# Designing a minibinder against a bacterial DUF2384 protein

Our target is a bacterial DUF2384 domain-containing protein.

Target sequence: MSLPRLKESTDITGQSGPDLTSDEARSGLAKLITKLFDLWQLSTADRLELLGQSPNSRANLTKYRNGAPLPNLRDLLDRVGWLLSIHKSLRLLYPHNETLRYAWINLRNKAFENLTPLQVMRDDGIIGIAKVSRYLDYQRGR

Starting binder: MEEIAEFLAKLKKKLYELKITDTPEETIEYVFEKYGEFSKVNGPSEEERKELLEALDELLEEFVFQ

Modelled complex:
């Protein structure tokens, strides 16, 4: 499954979808996802797992923090896009409770059989991340 | 230069609109598409480009995380 395309339902641009392949955009994404991981207070291991990267790749996290562009890999960019969308959903659901907003991924949740959302995202890879994102989309529309 | 300041002001206004409707990925894509367009037309120096990119980073952090 590819990253959701920007306003794909219109199909008016005719361009090959969102252009997140530019170095500048992928550098911006690297900095933004680093800040999200800081706010979620994730361990190094959790960050690498959510990015689908080897536990031996912790040097990549330092590079991303400093603005090295994310590699132009569909799986990685899909993961980052979905993680940022989870954050947007949490901002919309908890606009006045910043503590809950950033703690939510560590709270056991009956919709995930009493696993935490972080456990689901780690255990099921990109499918787990997508599952959490879709759950939050449903909660916003309900 | 004045062109950079005007570009950033217009971009910030648009990002407020996108914040309500678009995903963060869509917002980031829009920002860097406009950055590319601006840079091709205005040819900023290396120093101006660095300043512009730093300003874009700060703007995106504001609109993604506020």
């Amino acid at each position: 499954m590819s990253l959701p395309r920007l306003k794909e339902s219109t199909d008016i641009t005719g361009q090959s979808g969102p252009d997140l392949t530019s170095d500048e955009a992928r550098s911006g994404l690297a900095k933004l996802i680093t800040k999200l991981f800081d706010l979620w207070q994730l361990s190094t291991a959790d960050r690498l797992e959510l990015l689908g990267q080897s536990p031996n790749s912790r040097a990549n996290l330092t590079k991303y923090r400093n603005g090295a562009p994310l590699p132009n890999l569909r799986d990685l960019l899909d993961r980052v896009g979905w993680l940022l969308s989870i954050h947007k959903s949490l901002r919309l659901l908890y606009p006045h409770n910043e503590t809950l907003r950033y703690a939510w991924i560590n709270l056991r949740n009956k919709a995930f059989e009493n696993l935490t959302p972080l456990q689901v995202m780690r255990d099921d890879g990109i499918i787990g991340i997508a599952k959490v994102s879709r759950y939050l989309d449903y909660q916003r529309g309900r | 230069m004045e062109e950079i300041a005007e570009f950033l002001a217009k971009l910030k206004k648009k990002l407020y609109e996108l914040k309500i409707t678009d995903t963060p990925e869509e917002t980031i894509e829009y920002v860097f598409e406009k950055y590319g367009e601006f840079s091709k037309v205005n040819g900023p120096s290396e120093e101006e480009r660095k300043e512009l990119l730093e300003a874009l980073d700060e703007l995106l952090e504001e609109f993604v995380f506020q």

Every structure and binding outcome here is computed rather than measured.

## F32->H

We begin in the binder's second helix, where F32 rests against the target's E24 and A25. Following F32->H, the modelled complex is less stable. Histidine keeps those neighbors and hydrogen-bonds to E24's backbone, but binder Y35 loses its contact with E24. The smaller, more polar ring probably covers this surface less well.

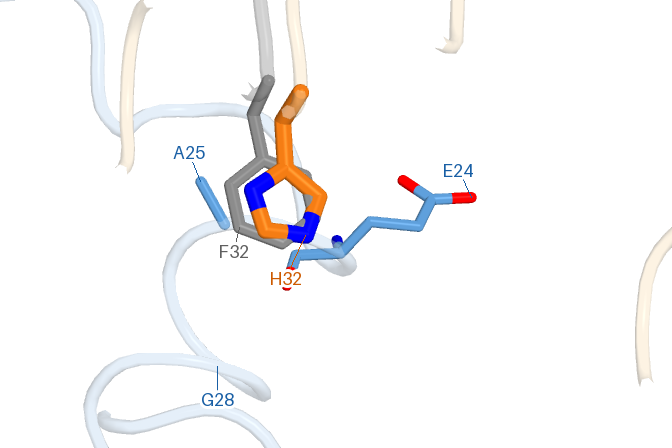
F32->H near target E24, A25 and G28, with the old side chain gray, the new one orange and target residues blue. Throughout, dashed lines are the polar contacts of just the one model drawn; the text follows the consensus of the predictions, so the two can differ.

## K19->Y

In the first helix, binder K19 makes a backbone hydrogen bond with target K88 and lies near R91, another positive residue. Modeling suggests that, upon K19->Y, the binder gains affinity. Tyrosine keeps the bond and packs against target K88 and L92, while binder F63 gains a backbone bond to R91. Trading charge repulsion for packing plausibly explains it. This mutant becomes the parent, the design we edit next.

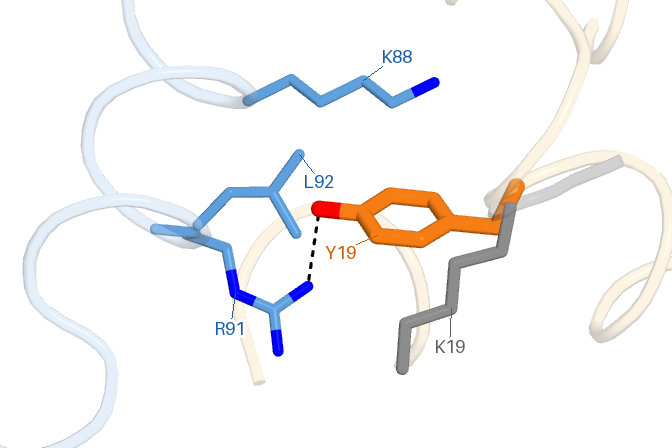
K19->Y beside target K88, R91 and L92.

## E25->A/Q66->D

Binder E25, in helix 2, lies against target L20 and G81, and the terminal Q66 has a backbone hydrogen bond with target R91. Together, these edits likely disfavor complex formation strongly. D66 keeps the bond, but A25 only grazes target L3, and the binder shifts. Lost packing at 25 is a reasonable suspect, though neither edit is tested alone.

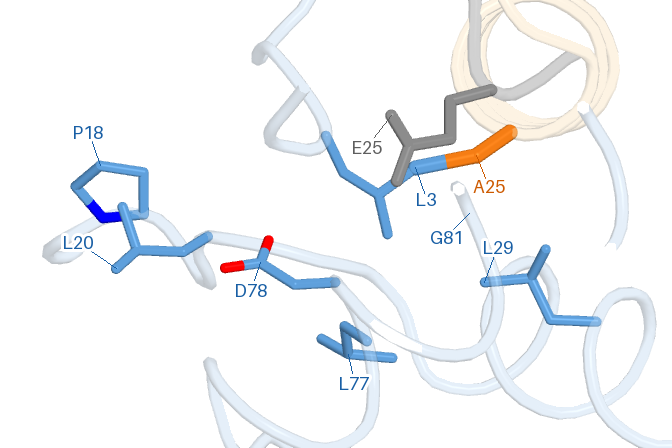
E25->A with target L3, P18, L20, L77 and G81.

## E46->R

Next we reverse a charge in helix 3, where binder E46 has no lasting target contact. After E46->R, predicted affinity is about the same. Arginine finds no steady partner either, which is probably why the charge matters little. We keep the parent.

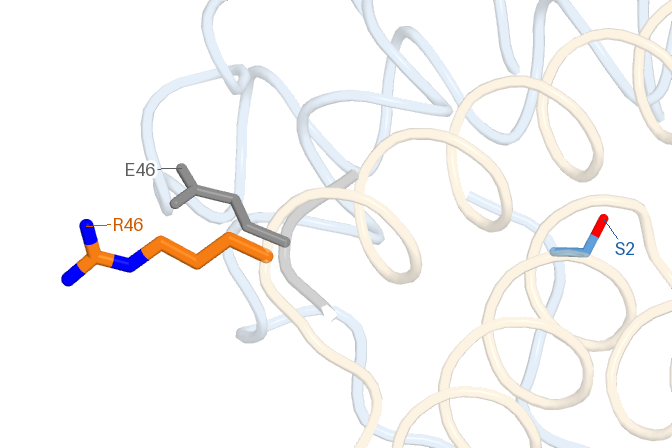
E46->R with target S2.

## E29->K/F65->N

Binder E29 touches target P18 and D19, bonding to D19's backbone. At the end of helix 3, F65 nestles among target L32, K35, L36, L39 and H87. With both edits, predicted binding comes out far weaker than for the parent, and no reliable pose emerges. Polar asparagine seems a poor fit among those leucines, but the lysine may contribute too.

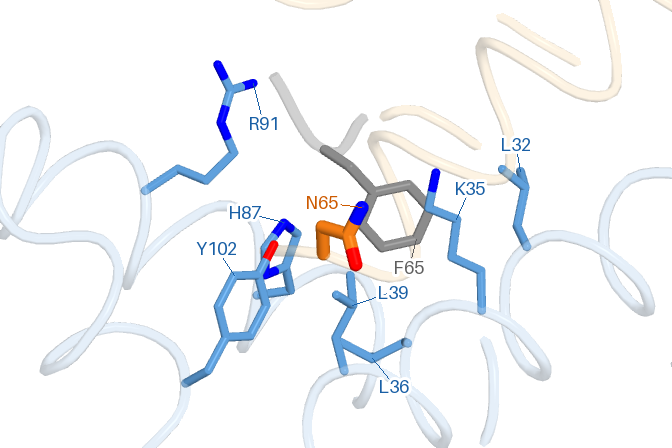
F65->N overlaid on the parent's pose, with target L32, K35, L36, L39 and H87.

## Y35->D/G43->S

Binder Y35, in helix 2, leans on target E24, while the loop residue G43 has no steady contact. Following Y35->D/G43->S, the modelled complex is much less stable, with no trustworthy placement of the binder. Aspartate could repel E24, or the loop could need glycine's flexibility. We cannot separate the two.

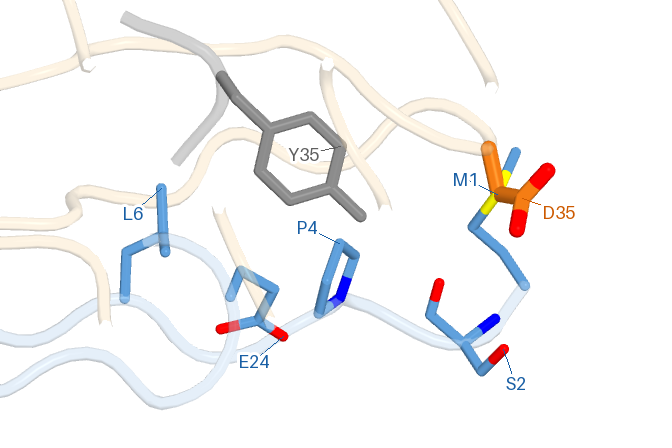
Y35->D overlaid on the parent's pose, with target P4, L6 and E24.

## K40->F

Binder K40, also in helix 2, makes no persistent contact with the target. Modeling suggests that, upon K40->F, the binder loses much of its affinity. The pose moves, yet phenylalanine gains no steady partner. The contacts don't explain this one.

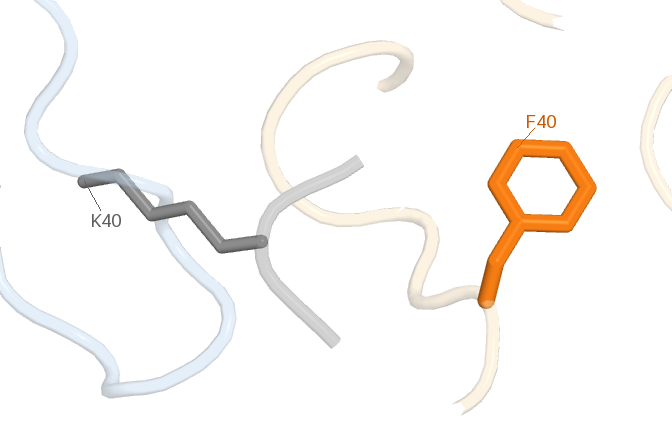
K40->F with the parent overlaid on the mutant's pose and no target residue close enough to draw.

## R49->F

In helix 3, binder R49 likewise lacks a regular partner on the target. R49->F likely disfavors complex formation by a wide margin, and the binder's position becomes uncertain. Perhaps arginine supports the binder's own fold, but the contacts offer no answer.

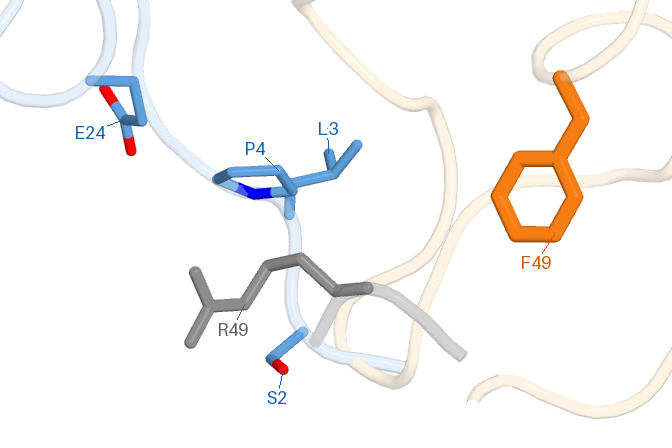
R49->F overlaid on the parent's pose, with target S2, L3, P4 and E24.

## F32->Y

We return to binder F32, against target E24 and A25, and add a hydroxyl. After F32->Y, predicted affinity is higher. The pose shifts, with tyrosine still covering both residues. Alongside the histidine result, this suggests the site prefers a six-membered aromatic ring, although no new bond accounts for the hydroxyl's benefit. This mutant is our new parent.

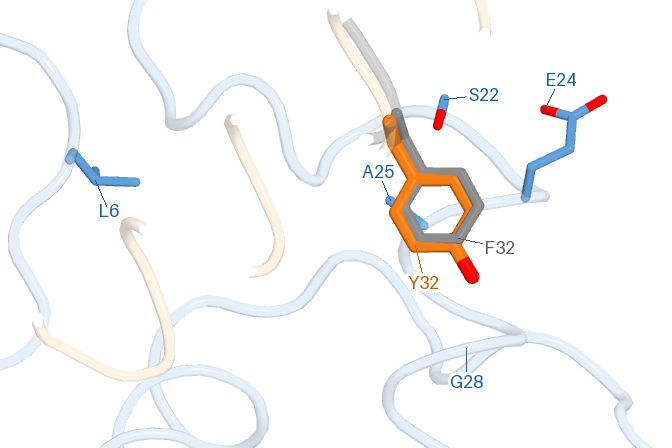
F32->Y with target S22, E24, A25 and G28.

## D22->A

In the loop after helix 1, binder D22 makes a backbone hydrogen bond with target K88. With D22->A, predicted binding comes out about equal to the parent's. Alanine keeps the bond, so the acidic side chain appears dispensable. The parent stays.

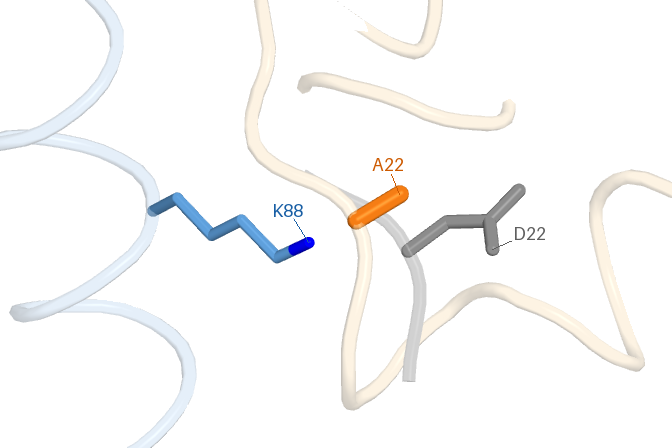
D22->A beside target K88.

## L60->Y/E61->Q

In helix 3, binder L60 just brushes target L32, while E61 packs against target K35 and forms a salt bridge with it. Following L60->Y/E61->Q, the modelled complex is far less stable and has no dependable pose. Neutral glutamine cannot keep a salt bridge, and tyrosine may crowd the interface. Either could be responsible.

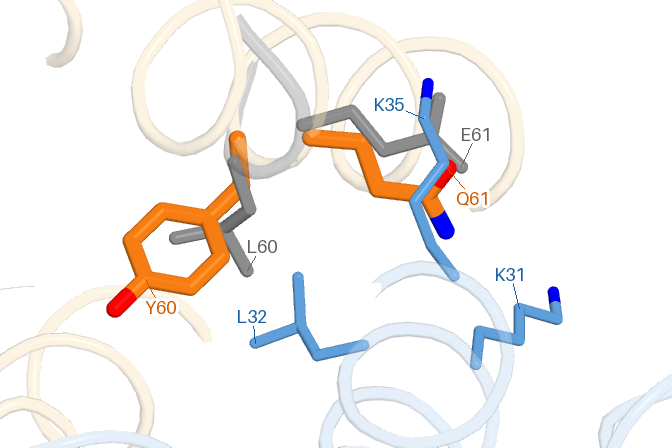
L60->Y/E61->Q with target K31, L32 and K35.

## E29->A/Q66->D

In the current parent, binder E29 only skims target D19 and L20, and Q66 has its backbone bond with target R91. Modeling suggests that, upon E29->A/Q66->D, the binder gains affinity. A29 settles against target P18 and D19, and binder E25 and E26 also reach P18. D66 keeps the bond, while binder P24 and L53 let go of target K88 and E24, respectively.

Alanine may let helix 2 approach the target's loop by removing an acid near D19, and aspartate may suit the positive R91. Neither edit can claim the credit alone, and we carry both forward.

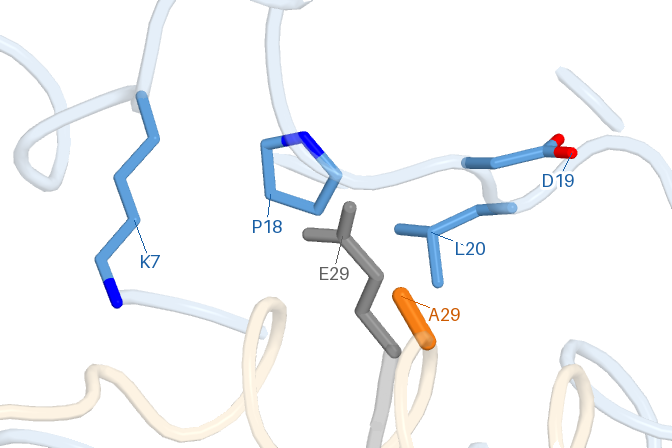
E29->A with target K7, P18, D19 and L20.

## T21->V

Binder T21 ends helix 1 and has no steady target contact. T21->V likely disfavors complex formation severely, leaving no convincing pose. Valine is similar in size but lacks the hydroxyl, which might stabilize the binder's turn. The interface contacts cannot tell us.

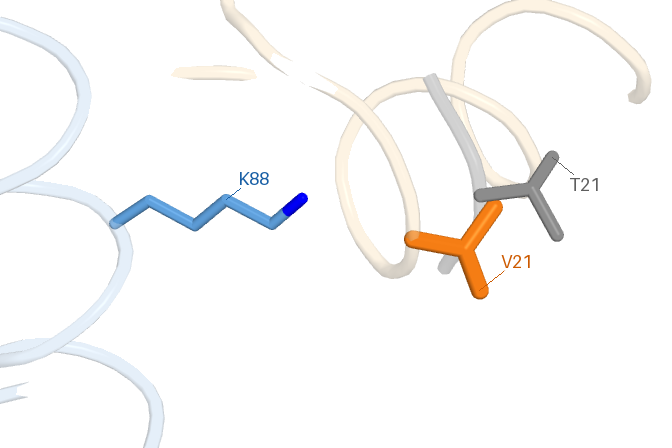
T21->V with target K88.

## E26->D/D57->Q

Binder E26, in helix 2, rests on target P18, and D57, in helix 3, forms a salt bridge with target K31. After E26->D/D57->Q, predicted affinity is lower. The shorter D26 scarcely reaches P18, and Q57 touches K31 without the bridge. Binder I28 loses target L20 and A25, and binder V64 loses L32, though P24 and L53 recover their earlier contacts. Both shorter reach and lost charge could matter.

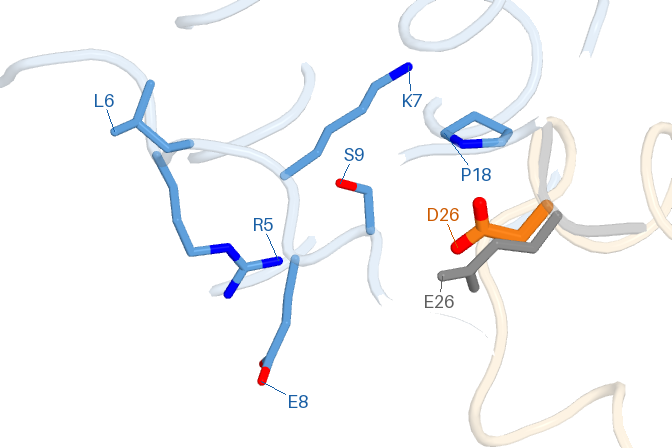
E26->D with target R5, L6, K7 and P18.

## E26->D/V64->L

Now we pair the same edit at binder E26, beside target P18, with one in helix 3. There V64 packs on target L32 and makes backbone bonds with H87 and R91. With E26->D/V64->L, predicted binding comes out weaker than for the parent. Leucine preserves valine's contacts, but D26 again barely reaches P18, and binder I28 again loses target L20 and A25. That repetition points toward E26->D without isolating it.

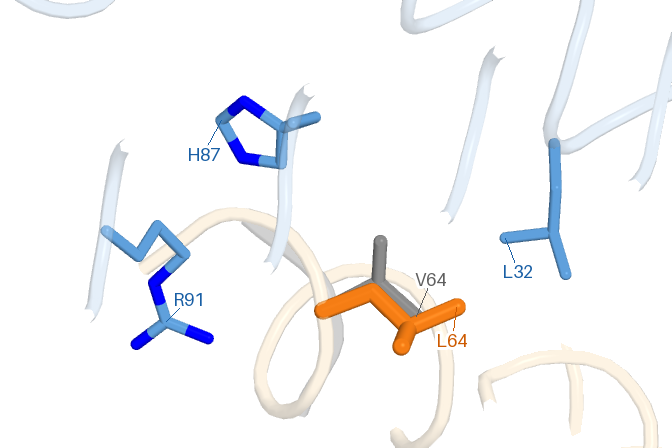
V64->L with target L32, H87 and R91.

## Y19->K/T23->A

Binder Y19 lies against target K88 and L92, while T23, in the following loop, touches K88 only lightly. Following Y19->K/T23->A, the modelled complex is much less stable, and no clear pose remains. Lysine presumably gives up the ring's packing and restores repulsion with target R91. But the starting design holds a pose with K19, so losing T23 may matter too.

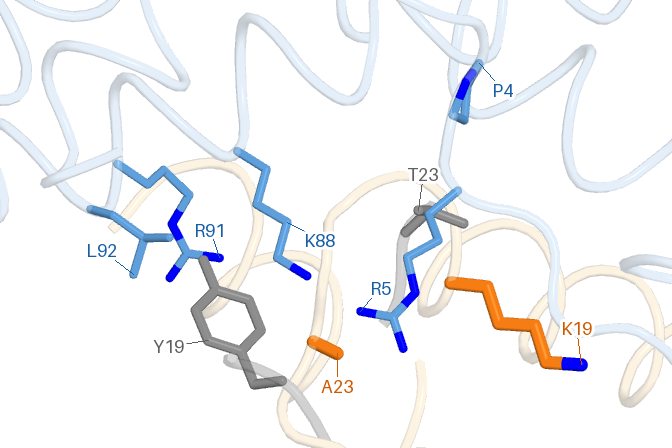
Y19->K/T23->A overlaid on the parent's pose, with target K88, R91 and L92.

## Y32->H/D66->E

Binder Y32 now covers target E24, A25 and G28, and D66 has its backbone bond with target R91. Modeling suggests that, upon Y32->H/D66->E, the binder loses a great deal of affinity. Histidine bonds to E24's backbone but loses G28, E66 hardly touches R91, and binder I28 loses target L20. This fits histidine's earlier showing, though the lost terminal bond may share the blame.

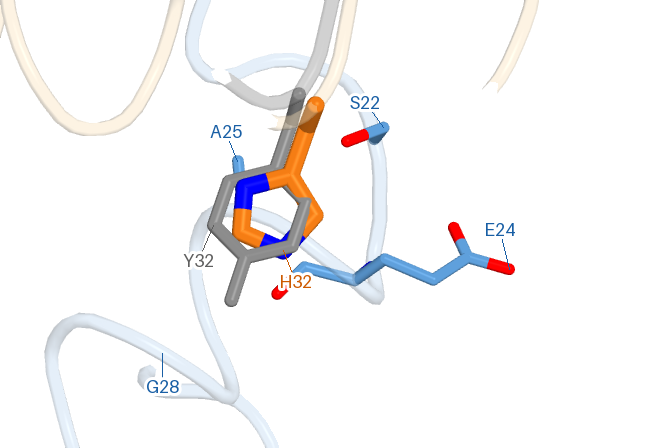
Y32->H with target S22, E24, A25 and G28.

## The design and its target

The best design carries K19->Y/E29->A/F32->Y/Q66->D. Its modelled interface is confident, and it is predicted to bind far better than the starting binder.

Final binder: MEEIAEFLAKLKKKLYELYITDTPEETIAYVYEKYGEFSKVNGPSEEERKELLEALDELLEEFVFD

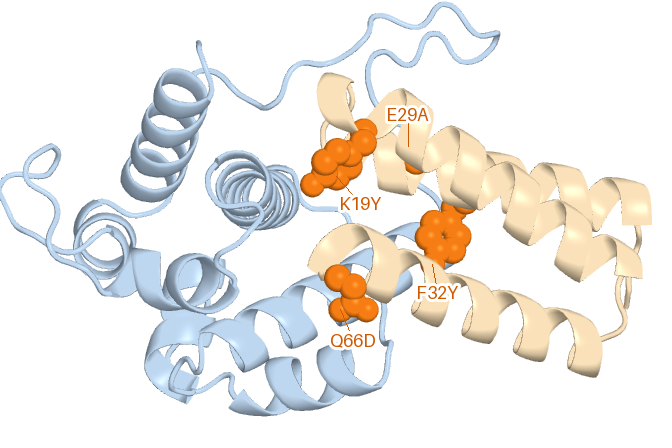
The final complex, with the target pale blue, the binder pale orange and side chains that differ from the start as orange spheres.

So what does this target want? The predictions favor tyrosine at binder position 19, against target K88 and L92, and at 32, across target E24, A25 and G28. Near the target's P18 loop, they favor a small residue at 29, with glutamates at 25 and 26. The best design also keeps hydrophobic I28 and F65 against the target's leucines, Y35 on target E24, and acids at 57 and 61 opposite target K31 and K35. Backbone bonds tie binder 19 and 22 to target K88, and binder 63, 64 and the favored aspartate at 66 to R91. Apart from the tyrosines at 19 and 32, these side-chain preferences rest on paired edits or contacts alone.

The predictions argue against lysine at 19, histidine at 32 and, less directly, a polar residue at 65 or loss of the salt bridges. Positions 22 and 46 tolerate the edits tried, but lacking target contacts does not make a position free: valine at 21 and phenylalanine at 40 or 49 each carry a large predicted cost.